Scientist: How does a binder cover a surface where hydrophobic strand residues lie among arginines, bordered by acidic loops? That is the problem at this site on an allene oxide cyclase barrel-like domain-containing protein from Actinomycetes.

The target sequence is: MRSLRVGCTAVTGVTVLAGVLAYTSLAAAQPRCRDISATIRDKVVTEGCPPLTEACVIGTVEGRHGFTGTTVFVLGSRGEAPPTAPDQRPVSGTITYTFRDRSTLTALETSIGNVNQETGAGHAGGTQQFTGGTGRYGDSTGFAYLAQHFEVDHFVTSVQGEVCRAQR

The starting minibinder, of 83 residues, is: MFSFITFFLMFLLESIEAKNKGLKAALFSKKDKDGNLLVKVILSDEDDPSDVDVVEGKFDMDNLKESYKKFYKKLMKVLKKRR

A model of the two together, with the target as the first chain:
Amino acid sequence: MRSLRVGCTAVTGVTVLAGVLAYTSLAAAQPRCRDISATIRDKVVTEGCPPLTEACVIGTVEGRHGFTGTTVFVLGSRGEAPPTAPDQRPVSGTITYTFRDRSTLTALETSIGNVNQETGAGHAGGTQQFTGGTGRYGDSTGFAYLAQHFEVDHFVTSVQGEVCRAQR
Amino acid sequence: MFSFITFFLMFLLESIEAKNKGLKAALFSKKDKDGNLLVKVILSDEDDPSDVDVVEGKFDMDNLKESYKKFYKKLMKVLKKRR
């Protein structure tokens, strides 16, 4: 049997030392986080959407600490409802916040809703994972929890969580 | 191009398929010149694909709630006839 372990021994030792230094450096860069408490009110539209997007969900966000502006949500994918709960609605997509100072914040959004199929109304819960942005939200991370009421034509979403930046 | 209304309708069709063994539902849509969404649902039997029903709807973007209710009602009437 040819041994593959001989070729990796020296590399393993160097990697461990580099890993320790990298962890120490990252620990010294403290994130600065701000609480988010906001409400999104949006509706399905066919105008004002990103390029190559025929429809999207556009609205406003109103929140504390200047978390106020406009929102654009673009559908990504849908999941299958569990067989035991066929009226559940698993959804993924991307949301972009645009604030008054023209800074932007982006998030990956995943939610699951329960819908009354006769009315098209329901409620959803989910999360947003912040993936960055522009301006004051450049390099942003963090998470928010969502609690949503929806109807066919509009959505009202409570957003609670935190947005973080690495200290420069 | 994918619209949020067709996305919403696909969840309805999945629920219908889950609740009606052997039923298949296909969704087709396009915009008309006035900006309305024209929807066609083709219902078929998995065991007999030639036995189809077509349910059509028109979704007014300024009156989506009423458009949805109207289409849902039409769809349910056809489903009842198919047993």
């Amino acid at each position: 049997m040819r041994s593959l372990r001989v070729g990796c021994t020296a590399v393993t030792g160097v990697t461990v030392l580099a890993g320790v230094l990298a962890y120490t450096s990252l620990a010294a860069a403290q994130p600065r986080c701000r609480d988010i408490s906001a409400t999104i009110r949006d509706k399905v539209v066919t105008e004002g959407c990103p390029p190559l997007t025929e429809a999207c969900v556009i609205g406003t966000v109103e929140g504390r600490h200047g978390f106020t502006g406009t929102t654009v949500f673009v559908l990504g994918s849908r999941g299958e409802a569990p067989p035991t709960a066929p009226d559940q609605r698993p959804v993924s997509g991307t949301i972009t916040y645009t604030f008054r100072d023209r800074s932007t914040l982006t998030a990956l959004e995943t939610s699951i809703g329960n819908v009354n199929q006769e009315t098209g109304a329901g409620h959803a819960g989910g999360t947003q994972q912040f993936t960055g942005g522009t301006g004051r939200y450049g390099d942003s991370t963090g998470f928010a929890y969502l609690a949503q009421h929806f109807e066919v034509d509009h959505f009202v979403t409570s957003v609670q969580g935190e947005v973080c930046r690495a200290q420069r | 191009m994918f619209s949020f209304i067709t996305f919403f309708l696909m969840f309805l069709l999945e629920s219908i398929e889950a609740k009606n063994k052997g039923l298949k539902a296909a969704l087709f849509s396009k915009k008309d010149k006035d900006g309305n969404l024209l929807v066609k649902v083709i219902l078929s039997d998995e065991d007999d694909p030639s036995d189809v029903d077509v349910v059509e709807g028109k979704f007014d973007m300024d009156n989506l709630k009423e458009s949805y209710k109207k289409f849902y009602k039409k769809l349910m009437k056809v489903l009842k006839k198919r047993r």

Colleague: Every structure and binding outcome here is a computer prediction of the interface, with nothing measured. Each trial mutates the reference, the best binder so far. I mark target residues as such; all others are the binder's.

Scientist: What happens in trial 1, with E14K/K31L/Y72D?

Colleague: The predicted effect is strongly negative, with no reliable binding pose. In the reference, E14 on helix 1 forms a salt bridge with target R78, Y72 on helix 2 rests on target Q117 and E118, and strand residue K31 grazes target T46 and E54. The new charges at 14 and 72 would both face like charges, a plausible cause.

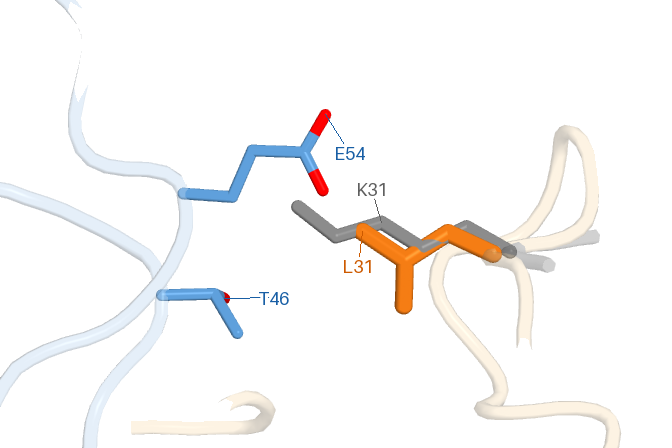
K31L is overlaid on the earlier pose near target T46 and E54, with the old side chain gray, the new orange and target residues blue. Throughout, dashed lines are the polar contacts of just the one model drawn; the text follows the consensus of the predictions, so the two can differ.

Scientist: And M10E/L64R/Y72H in trial 2?

Colleague: This has a large negative predicted effect, and the binder cannot be placed with confidence. Beforehand, M10 lies against target R78 and helix 2's L64 against target D153. All three replacements are more polar and may weaken packing, but their shares cannot be separated.

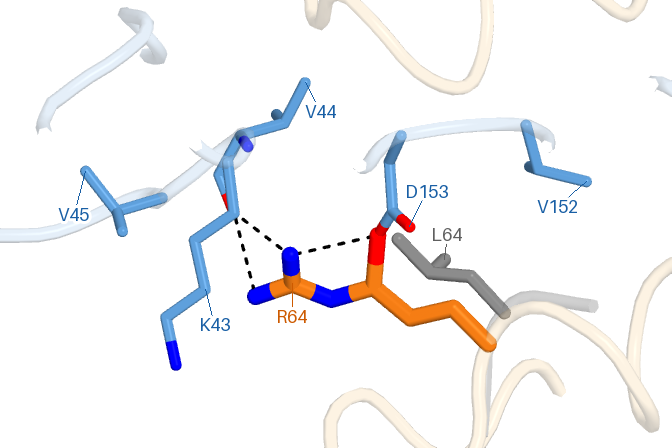
L64R is shown with target V44, V152 and D153.

Scientist: Trial 3 puts F4Y/M10L/A18K into helix 1. How does it fare?

Colleague: The predicted effect is positive, making this the reference. Where A18 touches only target P86, K18 also reaches target P83, forms a salt bridge with target E80 and hydrogen-bonds to the backbone of target A81. E14 gains a bond to that backbone too, while approaching the like charge of target E80. L10 keeps the contact with target R78. Y4 retains target V44 and F155 but loses target V57, F73 and L75. A long, positive lysine seems suited to the acidic loop, though it is not tested alone.

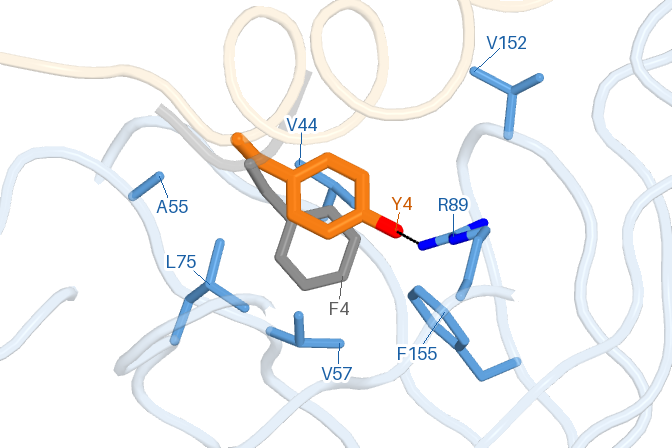
F4Y is shown among target V44, V57, L75, R89 and F155.

Scientist: What about trial 4, F2A/F11W/Y68K?

Colleague: Its predicted effect is sharply negative, and no dependable pose emerges. In the reference, F2's backbone bonds to target E54, and F11, midway along helix 1, sits against target R78, R89, P90 and V91. Y68 on helix 2 contacts target Q117, T119, G120 and V152, hydrogen-bonding to that glutamine's backbone. Enlarging one ring and removing another may unsettle both helices.

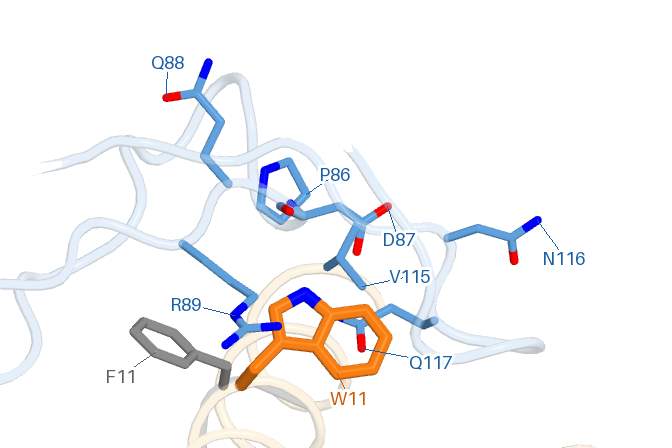
F11W is overlaid on the earlier pose near target Q88, R89, V115 and Q117.

Scientist: Trial 5 combines F2D/I5W/F11W. What follows?

Colleague: A large negative predicted effect. W11 keeps target R89, reaches target V115 and Q117 and bonds to the backbone of target Q88, but leaves target R78, P90 and V91. D2 loses the backbone bond to target E54. W5 covers target V44, V152 and D153, where isoleucine makes scant contact, yet F8 loses target G120 and V152, and L10 loses target R78. The bulkier rings apparently gain contacts at the expense of existing ones.

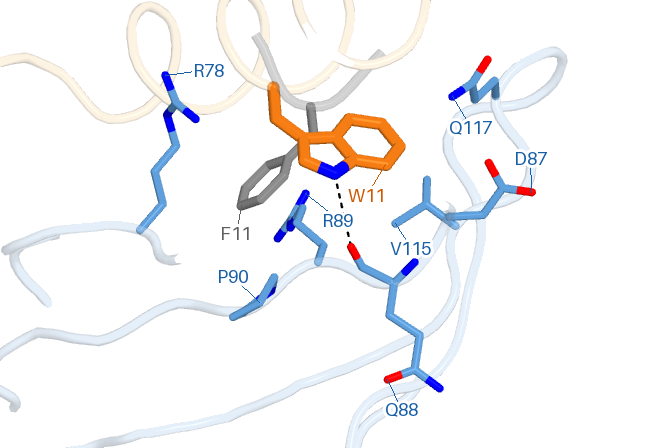
F11W is shown with target R78, Q88, R89, P90 and V115.

Scientist: How does M1V/F2N/M76Q do in trial 6?

Colleague: It becomes the reference, with a positive predicted effect. In the N-terminal loop, V1 gives up methionine's contact with target E54, and N2 lies against that glutamate in place of F2's backbone bond. Position 76 on helix 2 has no stable target contact either way. These contacts do not explain the gain.

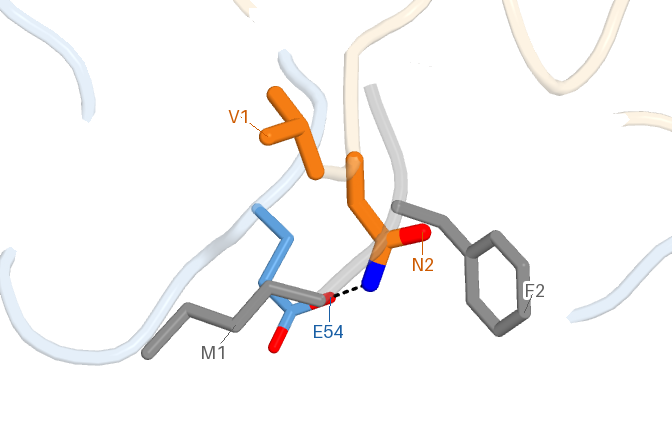
M1V/F2N is shown beside target E54.

Scientist: And trial 7, Y4L/S15A/Y72P?

Colleague: Here the predicted effect is strongly negative, leaving the pose uncertain. In the current reference, Y4 nestles against target V44, A55, V57 and F155 and hydrogen-bonds to target R89, while helix 1's S15 bonds to target D87. Leucine and alanine lack the hydroxyls for those bonds, and proline removes the ring at 72 and may distort helix 2.

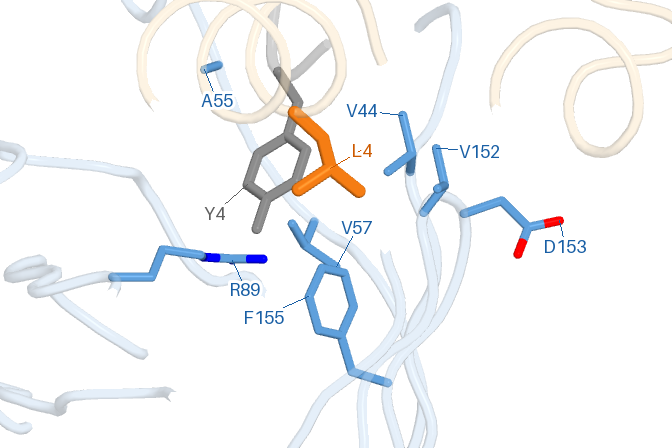
Y4L is overlaid on the earlier pose among target V44, A55, V57, R89 and F155.

Scientist: What does F28Y/V52K do in trial 8?

Colleague: The predicted effect is roughly neutral, so the reference stays. Neither strand position 28 nor loop position 52 steadily touches the target before or after, which may be why added polarity matters little.

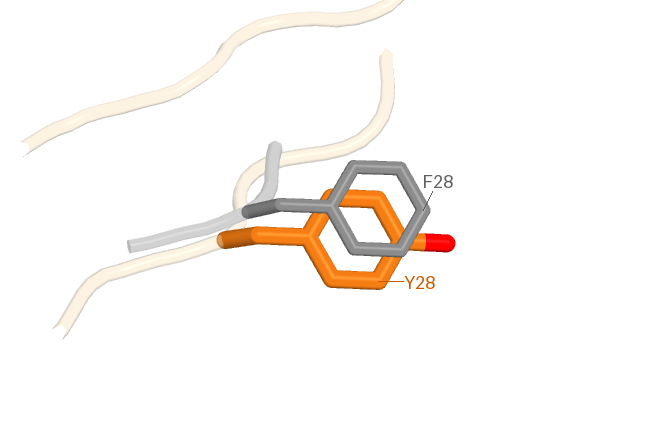
F28Y is shown with no target residue close enough to draw.

Scientist: Trial 9 is Y4F/F11Q/E14D. What is the outcome?

Colleague: The predicted effect is negative by a wide margin. Q11 keeps only target R89 of the ring's partners. F4 holds target V44 and F155 but has no hydroxyl for target R89. The shorter D14 preserves the salt bridge with target R78, yet both it and K18 lose their bonds to the backbone of target A81. Helix 1 seems to loosen at several points.

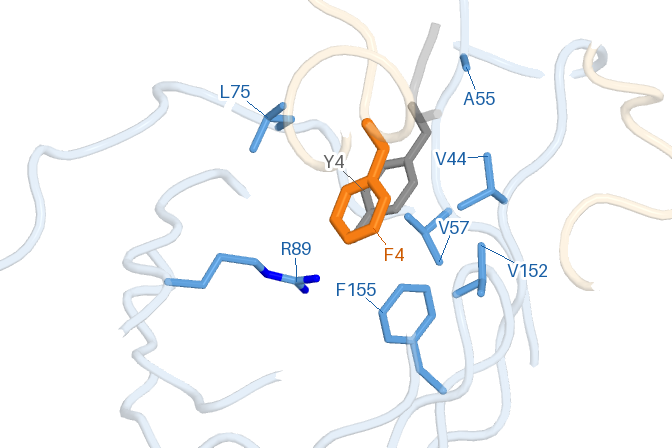
Y4F is shown with target V44, A55, V57, R89 and F155.

Scientist: And N2K/Y4F/F11N in trial 10?

Colleague: That also has a strongly negative predicted effect. K2 leaves target E54, and F4 contacts target V44, V57, L75 and F155. N11 hydrogen-bonds to target R78 but loses target P90 and V91, while E14 parts from target E80 and A81. A small amide may be a poor substitute for the broad ring at 11, even with a new bond, although the other mutations could contribute.

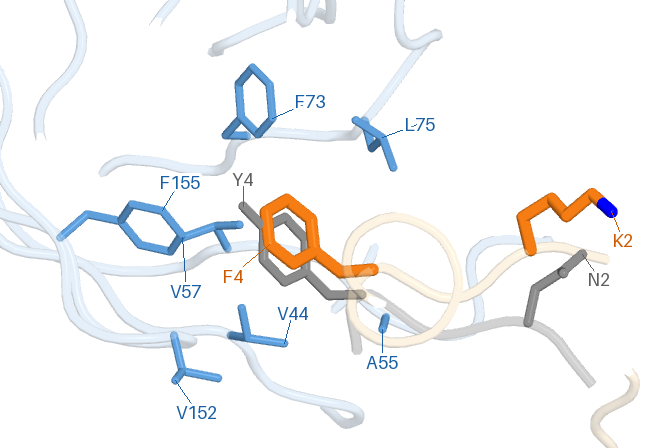
N2K/Y4F is shown with target V44, V57, L75 and F155.

Scientist: Trial 11 restores three starting residues, V1M/L10M/K18A. What happens?

Colleague: The predicted effect is negative. M1 only brushes target E54, and M10 meets target R78 as leucine does. A18 keeps target P86 but forfeits the salt bridge to target E80 and the bond to target A81. As the clearest contact change, this supports a role for K18 without isolating it.

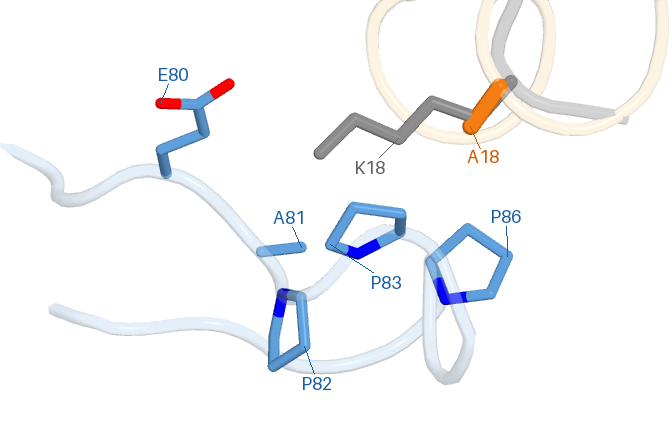
K18A is shown beside target E80, A81, P83 and P86.

Scientist: What comes of T6V/A26E in trial 12?

Colleague: A positive predicted effect, and both mutations enter the reference. Position 6 on helix 1 becomes more hydrophobic and position 26 on strand 1 gains a charge. Neither has a lasting target contact before or after, so the contacts leave this result unexplained.

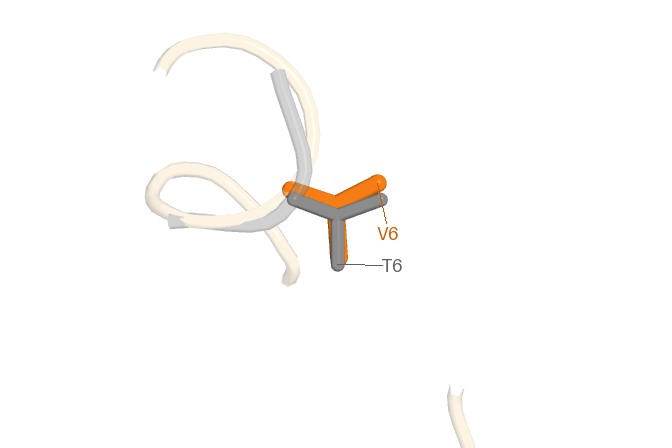
T6V is shown without any target residue in drawing range.

Scientist: How about trial 13, N2L/S15V/Y72R?

Colleague: Its predicted effect is heavily negative, with no trustworthy pose. In this reference, N2 hydrogen-bonds to the backbones of target V45 and C56 and touches target C49. Leucine's side chain cannot make those bonds, nor can valine replace serine's bond to target D87. Arginine at 72 might seem to complement target E118, but it does not rescue this combination.

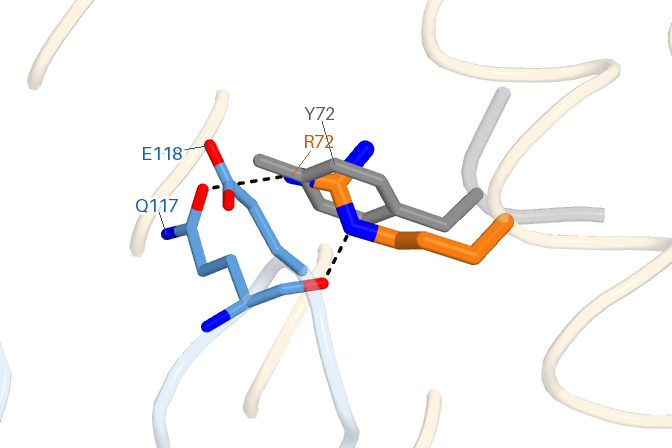
Y72R is shown next to target Q117 and E118.

Scientist: Trial 14 brings F11I/L12M/M61S. With what result?

Colleague: The predicted effect is large and negative. I11 contacts target R89 and V115, losing target R78, P90 and V91. M12 trades packing against target Q117 for a backbone hydrogen bond, and the short loop residue S61 scarcely reaches methionine's partner, target T46. E14 gains a salt bridge to target R89, but Y4 and F8 lose their contacts with that arginine. I infer that hydrophobicity alone may not suffice at 11.

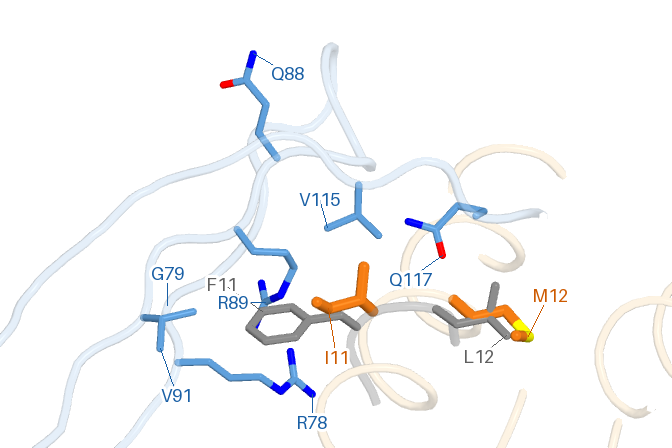
F11I/L12M is shown with target R78, R89, V91, V115 and Q117.

Scientist: And trial 15, F11N/E14D/Y68Q?

Colleague: The predicted effect is again strongly negative, and the binder's placement is unresolved. Amides replace the rings facing target R89 and V91 from helix 1 and target Q117 and V152 from helix 2, while the acid facing target R78 shortens. Lost packing on both helices is a reasonable guess at the cause.

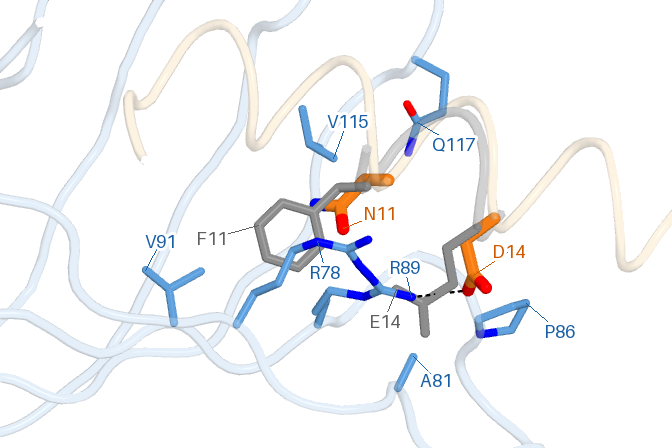
F11N/E14D is shown with target R78, A81, R89 and V91.

Scientist: What does L10I/F11Y/Y72H give in trial 16?

Colleague: A sharply negative predicted effect, despite fairly conservative mutations. I10 nearly loses target R78. Y11 keeps target R78 and R89 and bonds to the backbone of target P90, but no longer packs against target P90 or V91. H72 retains target Q117 and E118, and both it and S15 gain bonds to that glutamine. Meanwhile Y4 loses target A55 and R89, and F8 loses target F150. The new hydrogen bonds apparently fail to offset the disturbed packing.

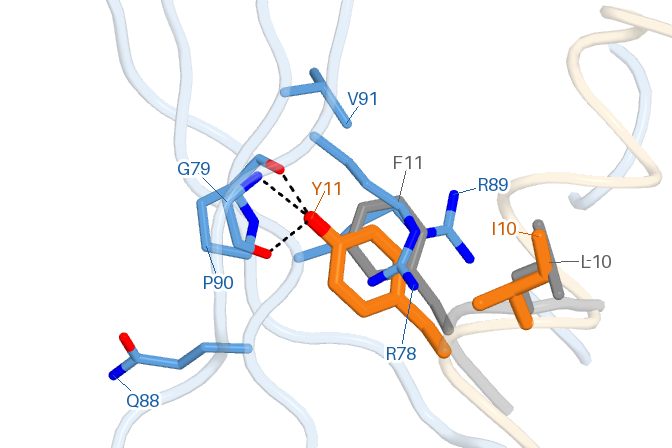
L10I/F11Y is shown with target R78, R89, P90 and V91.

Scientist: Which design is best overall?

Colleague: The reference from trial 12, carrying M1V/F2N/F4Y/T6V/M10L/A18K/A26E/M76Q. Its predicted binding is far better than the starting design's, and its interface is modelled with confidence.

Its sequence is: VNSYIVFFLLFLLESIEKKNKGLKAELFSKKDKDGNLLVKVILSDEDDPSDVDVVEGKFDMDNLKESYKKFYKKLQKVLKKRR

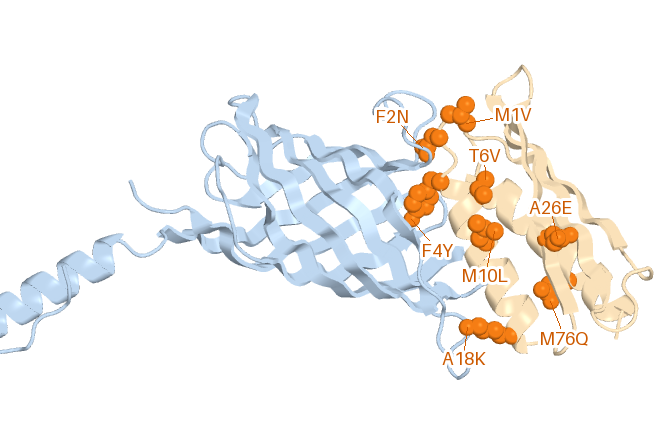
The final complex shows the target in pale blue and the binder in pale orange, with side chains that differ from the start as orange spheres.

Scientist: So what does this target want from a binder?

Colleague: The predictions favor an aromatic face on helix 1. Y4 covers the patch around target V44 and F155 while bonding to target R89, F7 meets target A55, L75 and R78, and F8 reaches target F150 and V152. F11 lays a flat, nonpolar ring against target R78, R89, P90 and V91. On helix 2, they favor tyrosines at 68 and 72 against the loop around target Q117.

Around those rings, they favor matched polar groups: E14 for target R78, S15 and K19 for target D87, K18 for target E80, K65 for target E151, and N2 for the target's backbone. V6 and E26 help as a pair, for no evident reason.

The predictions disfavor losing the tyrosines on helix 2, stripping those polar groups, or replacing F11, where every design with tryptophan, tyrosine, isoleucine, glutamine or asparagine fares far worse. Because the mutations always come in groups, each preference is an inference, but the pattern argues against trading established ring packing for an extra hydrogen bond.